Fitting a nanobody to a winged helix-turn-helix protein

A binder for this site must cover nonpolar side chains while accommodating the glutamines, arginines and backbone groups that lie among them. The target is a winged helix-turn-helix domain-containing protein from Gemmiger, and the site spans helices, strands and loops. All structures and binding outcomes here are computed predictions, with no measured affinities behind them.

Target sequence: MLPTQTECPLQYADIELWPDGRTLQHGVPVALSPTERALLAAFILQAGRALSRRQLLAQVWGVAGGLRTRTVDIHVNHLRRKLGPGLRLVTVFGVGYRLEREG

Starting nanobody: QVQLQESGGGLVQPGGSLRLSCAASGSISRFLYIGWYRQAPGKQREQVATILNNDREIYADSVKGRFTISRDNAKNTVYLQMNSLKPEDTAVYYCNAFFYSGSGGVAFSWGQGTQVTVSS

Predicted structure:
């Protein structure tokens, strides 16, 4: 059993990604697919940066090039629906998406 | 389960340099990213530098130009070269890796941390 040394989630607002694979929002479990969880982590990691659909495909799906950009839009929509407005994930027109930094 | 071990911390004077290492062991089907966070007393853990599976490097604004992340895939090790160290860099530095596990999930691990102290 690995030592649980002050378990520390990756956090954004009331959303927590825990090492054991759980995603919680305001303490309530939210079921995310592996890809949704990876996409969320990529946004949290890069909060404040506008990320193009091509960057997100490469980082999350491992796909070079921009031929499948609709997949990014679909998964962003899933995150928005599952996590609601507490996830301040904005569309940056002509660029891609940005998770706004917390104040 | 993936285990991460940091090393290379210590006491250094302002303007000095340190190189941190993070060795990863265990079973991973695919890395998403691996990198460094730090936590000073009374503050939240913050991102310092991360390298993604496409070799993109991400740095906190406070360390850009001074810190460089790199990796050696043959050794499963990630390095943080820290130059021009300042007292405000004093913190416990933690390695963090985000990965697809062999059981089909997405998880991450923290190392135990290595102390960096910048003081005259």
């Amino acid at each position: 059993m690995l030592p649980t040394q002050t378990e520390c989630p990756l956090q954004y607002a009331d959303i927590e990604l825990w090492p054991d694979g759980r995603t919680l929002q305001h303490g309530v479990p939210v079921a995310l697919s592996p890809t949704e969880r990876a996409l969320l982590a990529a946004f949290i990691l890069q909060a404040g940066r506008a990320l193009s659909r091509r960057q997100l495909l490469a980082q999350v799906w491992g796909v070079a090039g921009g031929l499948r950009t609709r997949t990014v839009d679909i998964h962003v929509n899933h995150l928005r629906r599952k996590l609601g407005p507490g996830l301040r994930l904005v569309t940056v027109f002509g660029v891609g998406y940005r998770l706004e930094r917390e104040g | 389960q993936v285990q991460l071990q940091e090393s290379g911390g210590g006491l250094v004077q302002p303007g000095g340099s340190l190189r941190l290492s993070c060795a990863a062991s265990g079973s991973i089907s695919r890395f998403l990213y691996i990198g460094w966070y730090r936590q000073a007393p009374g503050k939240q853990r913050e991102q310092v530098a991360t390298i993604l599976n496409n070799d993109r490097e991400i740095y906190a604004d406070s360390v850009k130009g001074r810190f460089t992340i790199s990796r050696d895939n043959a050794k499963n090790t990630v390095y943080l070269q820290m130059n021009s160290l300042k007292p405000e860099d004093t913190a416990v530095y933690y390695c963090n890796a985000f990965f697809y596990s062999g059981s089909g999930g997405v998880a991450f691990s923290w190392g135990q941390g290595t102390q960096v102290t910048v003081s005259s």

Residues are numbered sequentially along each chain, without an antibody numbering scheme. In the starting design, which is the current lead at the outset, Phe108 of CDR3 lies against target Leu10, Leu17, Trp18 and Pro19, a nonpolar patch formed largely by strands. CDR1 and CDR2 mainly meet the target's helices.

1. Histidine in place of both Tyr33 and Tyr100, valine in place of Ile58 and arginine in place of Phe108 give a far poorer predicted binder. The variant cannot be placed reliably on the target, so its contacts are unknown. A charge facing the nonpolar patch is one plausible cause, as is disturbing the packing of Tyr33 on target Leu45.

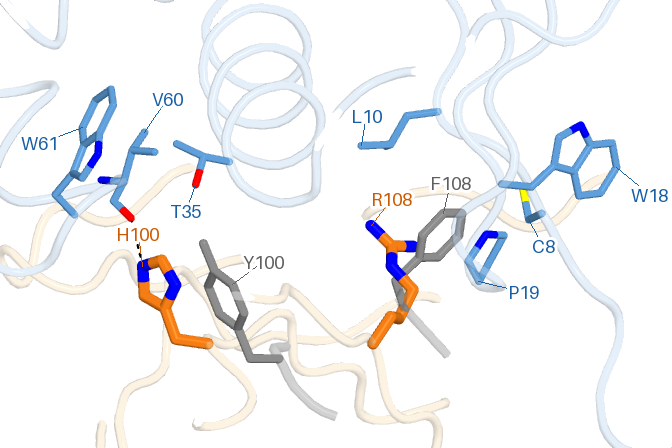
Arginine in place of Phe108 and histidine in place of Tyr100, with old side chains gray, new ones orange and target residues, including Leu10, Trp18 and Val60, blue. Only one of the repeated predictions is pictured each time, with dashes for its possible hydrogen bonds; the text goes by what most predictions agree on, which may be fewer bonds.

2. Histidine in place of Phe98 and methionine in place of Phe108 are expected to reduce affinity greatly. In the current lead, Phe98 rests on target Leu10 and Ala41, bridging a strand and a helix. No dependable complex emerges, perhaps because histidine is more polar and methionine lacks a flat ring.

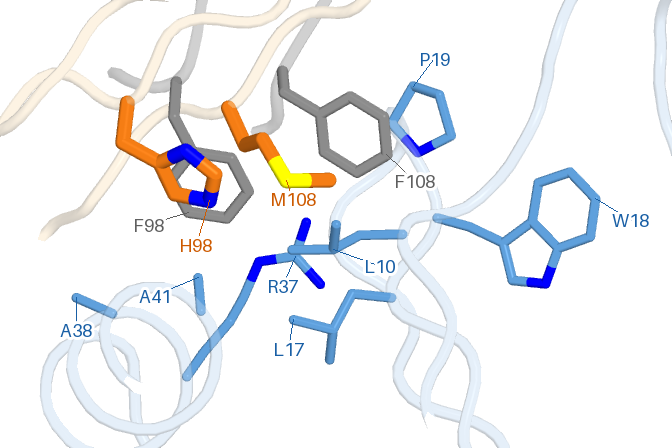
Methionine in place of Phe108 and histidine in place of Phe98, with target Leu10, Trp18 and Ala41.

3. With isoleucine in place of Leu32, methionine in place of Ile58, tryptophan in place of Tyr100 and histidine in place of Gly104, the design is a much poorer predicted binder. Leu32 originally meets target Ala38, while Tyr100 grazes target Ala38 and Val60. Altered branching or added bulk may crowd the interface, but the new arrangement is uncertain.

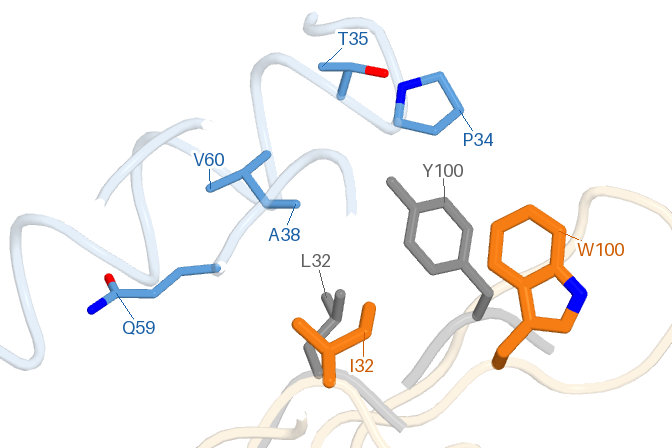
Tryptophan in place of Tyr100 and isoleucine in place of Leu32, overlaid on the current lead's pose with target Ala38 and Val60.

4. Tryptophan in place of Tyr100 and arginine in place of Phe108 make a far poorer predicted binder. Its binding mode is unresolved. Burying arginine against target Leu10 and Leu17 would strip water from an unpaired charge, although the tryptophan may also contribute.

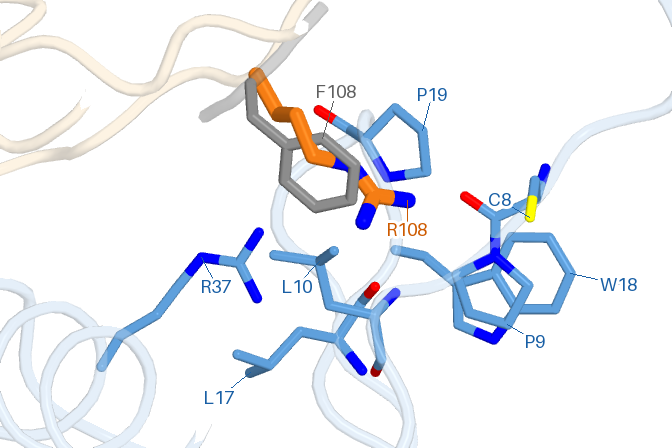
Arginine in place of Phe108, overlaid on the current lead's pose with target Leu10, Leu17 and Trp18.

5. A large reduction in affinity is expected from histidine in place of Arg30, phenylalanine in place of Asn53 and serine in place of both Asn96 and Phe108. Only the old contacts are available to reason from. Serine is probably too small and polar to cover the patch, and histidine may miss the hydrogen bond that Arg30 makes to the backbone of target Val60.

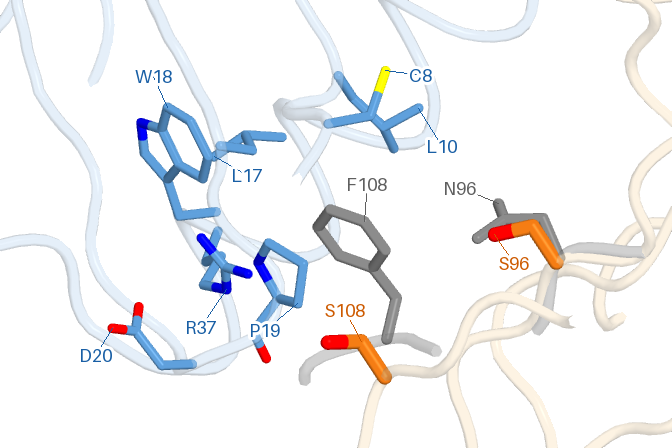
Serine in place of Phe108 and Asn96, overlaid on the current lead's pose with target Leu10, Trp18 and Pro19.

6. Phenylalanine in place of Tyr100, aspartate in place of Ser101, leucine in place of Ala107 and glutamine in place of Phe108 yield a much poorer predicted binder. The variant has no well-defined position on the target. The first three residues originally make little or no steady contact, so suspicion falls on the polar amide replacing Phe108.

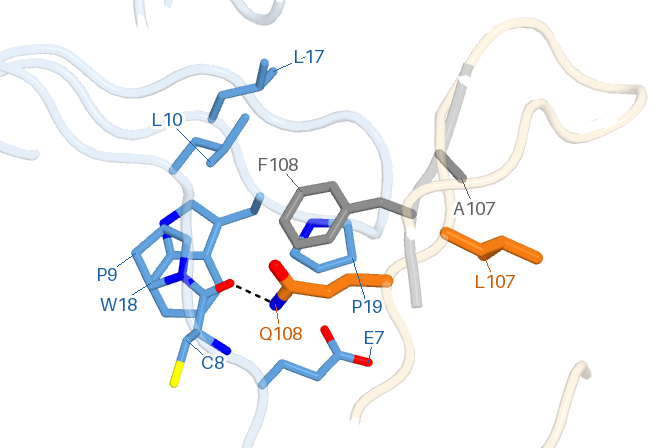
Glutamine in place of Phe108 and leucine in place of Ala107, with target Leu10, Leu17 and Pro19.

7. Histidine in place of Arg30 and leucine in place of Phe98 are expected to reduce affinity, though less severely than the preceding changes. Leucine stays nonpolar and might partly replace the ring against target Leu10 and Ala41, but the modelled complex is too uncertain to confirm this.

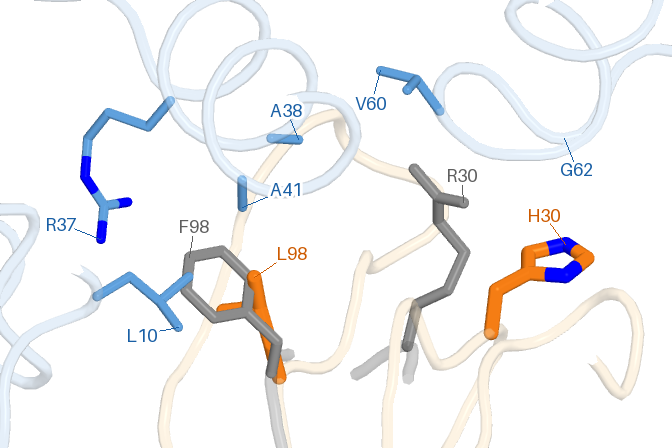
Leucine in place of Phe98 and histidine in place of Arg30, with target Leu10, Ala41 and Val60.

8. Alanine in place of Leu52 and arginine in place of Asn96 produce a far poorer predicted binder. In the current lead, Leu52 leans on target Gln59 and Asn96 brushes target Leu10. The new contacts cannot be assigned, but alanine may leave a gap, while arginine may bring bulk and charge to a nonpolar surface.

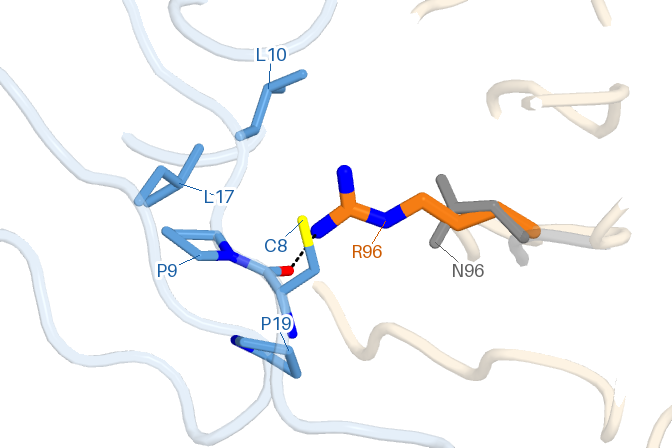
Arginine in place of Asn96, with target Cys8, Leu10 and Leu17.

9. Alanine in place of Thr50, proline in place of Asn96, isoleucine in place of Tyr100 and tyrosine in place of Phe108 are expected to reduce affinity sharply. No trustworthy pose results, even with a ring kept at binder position 108. The added hydroxyl may suit the patch poorly, or proline may distort the base of CDR3.

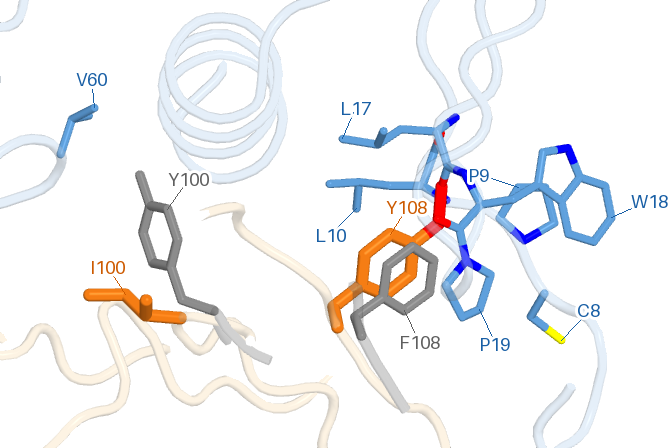
Tyrosine in place of Phe108 and isoleucine in place of Tyr100, with target Leu10, Trp18 and Val60.

10. The design with lysine in place of Arg56 and methionine in place of Phe108 is a much poorer predicted binder. Arg56 sits close to target Arg49, and lysine preserves that like charge. The geometry is unsettled, but methionine also appears in step 2, suggesting that nonpolar character alone may not replace the ring.

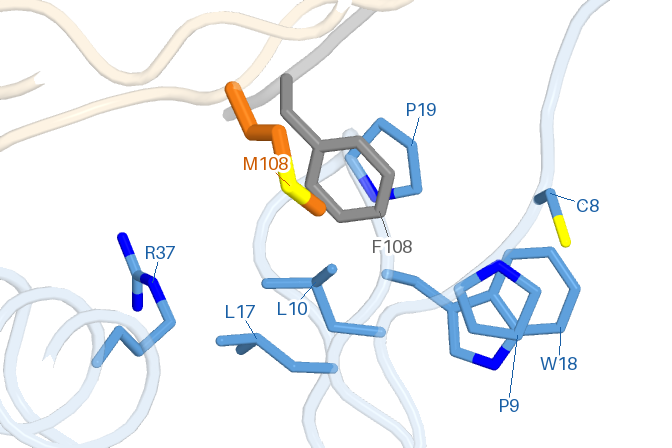
Methionine in place of Phe108, with target Leu10, Leu17, Trp18 and Pro19.

11. Leucine in place of Arg30 and glutamine in place of Ile58 are expected to reduce affinity greatly. Leucine's side chain cannot hydrogen-bond to target Val60, and glutamine may not reproduce the packing of Ile58 against target Gln46. Although no clear complex is obtained, the step suggests that residues outside CDR3 matter too.

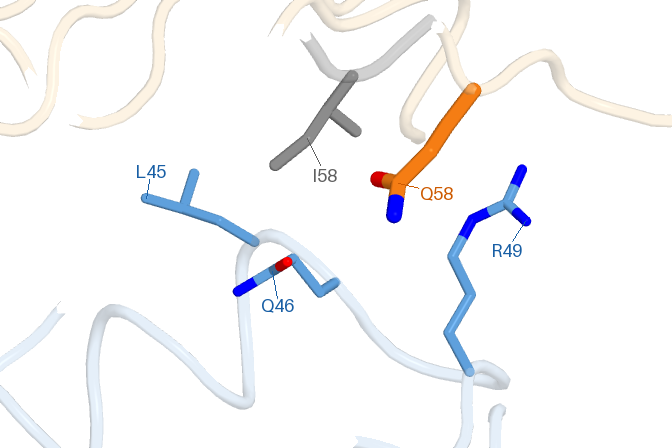
Glutamine in place of Ile58, with target Leu45, Gln46 and Arg49.

12. Tyrosine in place of Ile58 and alanine in place of Phe98 give a far poorer predicted binder. Its placement is doubtful. Judging from the old contacts, alanine would uncover target Leu10 and Ala41, and tyrosine might crowd target Gln46.

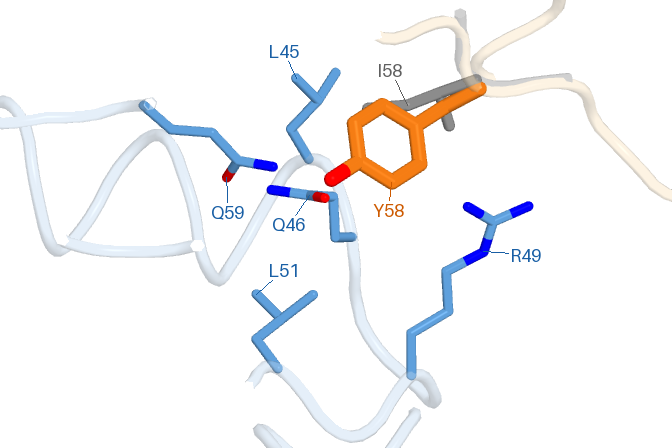
Tyrosine in place of Ile58, overlaid on the current lead's pose with target Leu45, Gln46 and Arg49.

13. Histidine in place of Arg30, isoleucine in place of Phe98, tryptophan in place of Tyr100 and asparagine in place of Phe108 make a much poorer predicted binder. Both phenylalanines on target Leu10 disappear, along with the arginine that bonds to target Val60. Any of these losses could matter, and there is no reliable structure to help distinguish them.

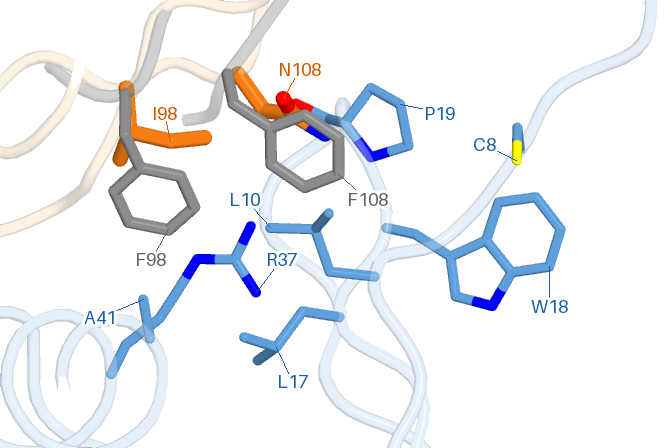
Asparagine in place of Phe108 and isoleucine in place of Phe98, overlaid on the current lead's pose with target Leu10, Trp18 and Ala41.

14. Phenylalanine in place of Ile58 and leucine in place of Phe108 are expected to reduce affinity steeply. The new contacts remain undetermined. Leucine may span the nonpolar patch less fully than a ring does, though extra bulk beside target Gln46 is another possible cause.

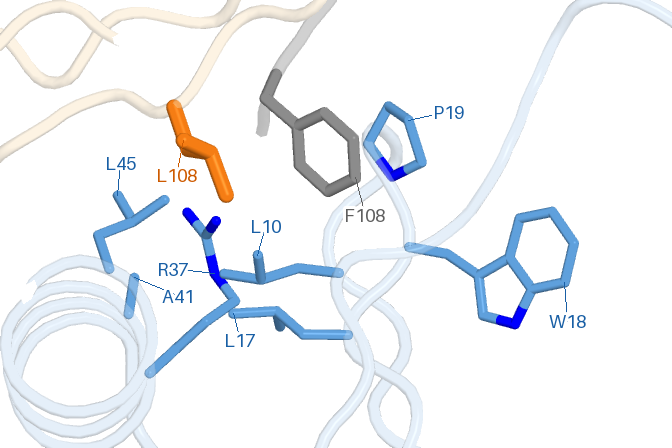
Leucine in place of Phe108, with target Leu10, Leu17, Trp18 and Pro19.

15. Phenylalanine in place of Leu52, tyrosine in place of Asn53, threonine in place of Arg56 and isoleucine in place of Glu57 give a far better predicted binder. Whereas Leu52 packs only against target Gln59, Phe52 also covers target Ala42, Leu45 and Gln46. Tyr53 reaches target Gly62, Thr56 skims target Gln46 and Gln59, and Ile57 just meets target Arg49. Binder Arg56 is gone and binder Lys64 no longer lies close to that arginine. Broader packing on the helices and less charge repulsion are likely explanations, although no change is tested alone. All four CDR2 changes pass into the current lead.

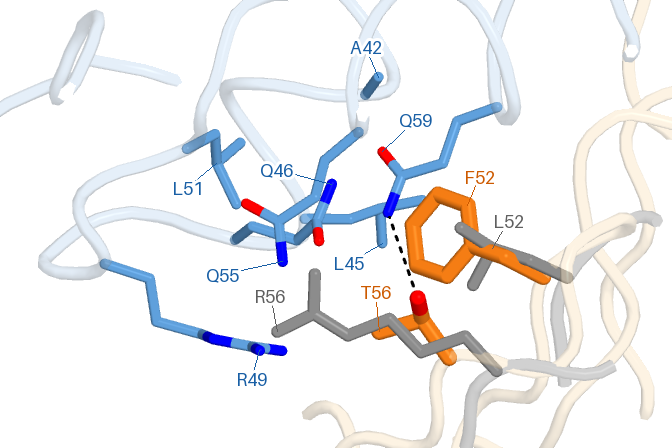
Phenylalanine in place of Leu52 and threonine in place of Arg56, with target Ala42, Leu45, Gln46, Arg49 and Gln59.

16. Asparagine in place of Tyr53 and phenylalanine in place of Tyr100 are expected to enhance affinity. The restored Asn53 trades contact with target Gly62 for packing against target Gln59 and a hydrogen bond to its backbone. Before this step, Tyr100 rests on target Ala38 and bonds to the backbone of target Val60; Phe100 gives up that bond and packs against both residues. A plain ring may suit these nonpolar side chains, but either change could supply the gain. Phe100 also appears in step 6, which suggests that the loss there comes from its companions or the different background. Both changes are kept in the current lead.

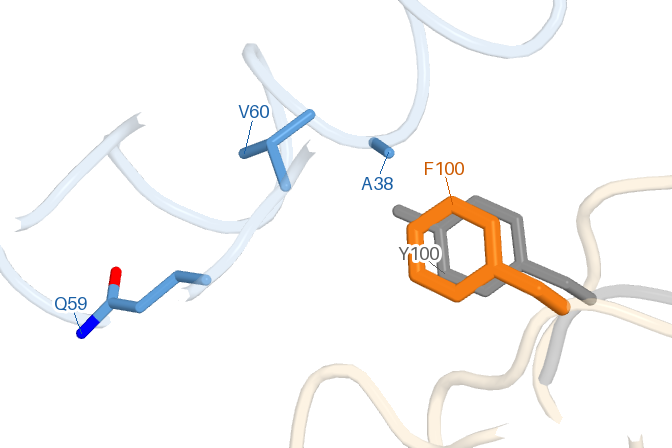
Phenylalanine in place of Tyr100, with target Ala38, Gln59 and Val60.

17. With phenylalanine in place of Tyr33 and tyrosine in place of Gly104, the design is a far poorer predicted binder. Phe33 keeps the contact with target Leu45 and adds target Ala41 and Ala42, while Tyr104 grazes target Asp20 instead of Pro34. Binder Tyr37 gains packing on target Leu45 as binder Thr50 loses it, and Arg30 loses its hydrogen bond to target Val60. The losses may outweigh the added packing, but the contacts do not show which change is responsible. Neither is kept.

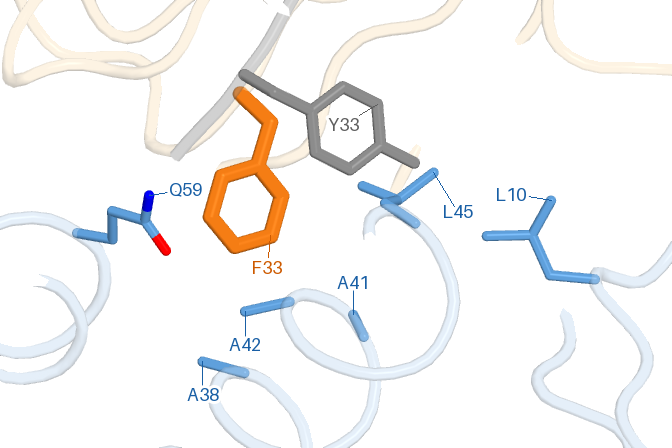
Phenylalanine in place of Tyr33, with target Ala41, Ala42 and Leu45.

The best design overall comes from step 16 and is a far better predicted binder than the start, with a confidently modelled interface. It carries phenylalanine in place of both Leu52 and Tyr100, threonine in place of Arg56 and isoleucine in place of Glu57.

Final nanobody: QVQLQESGGGLVQPGGSLRLSCAASGSISRFLYIGWYRQAPGKQREQVATIFNNDTIIYADSVKGRFTISRDNAKNTVYLQMNSLKPEDTAVYYCNAFFFSGSGGVAFSWGQGTQVTVSS

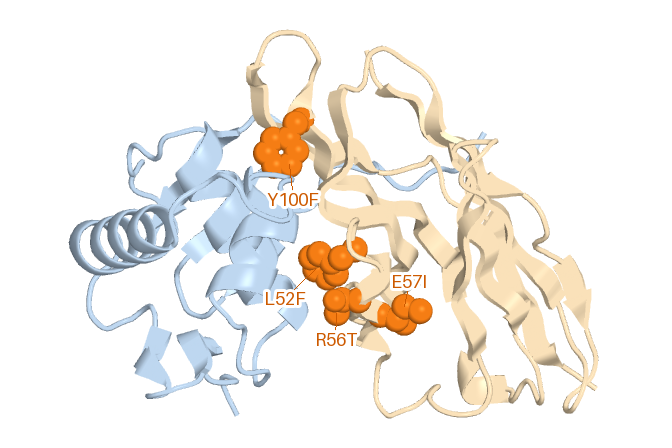
The final complex, with the target pale blue, the binder pale orange and side chains that differ from the start as orange spheres.

For this target, the predictions favor aromatic rings spread over its nonpolar surfaces. Binder Phe108 covers the patch around target Leu10, Phe98 and Phe100 share target Ala38, and Phe52 reaches from target Ala42 to Gln59. Binder Leu32, Tyr33 and Ile58 extend the packing on the helices, and framework Trp110 holds the loop at target Cys8. Around these, the predictions favor polar side chains that bond to the target backbone, notably Arg30 to target Gln59, Val60 and Trp61, and Asn53 to target Gln59. They also favor a neutral residue at binder position 56, near target Arg49.

The predictions argue against replacing binder Phe108, Phe98, Arg30, Tyr33 or Ile58, even with similar residues, and against enlarging Gly104. Every variant that does so is a poorer predicted binder, although each carries other changes, so no single position is shown to be essential.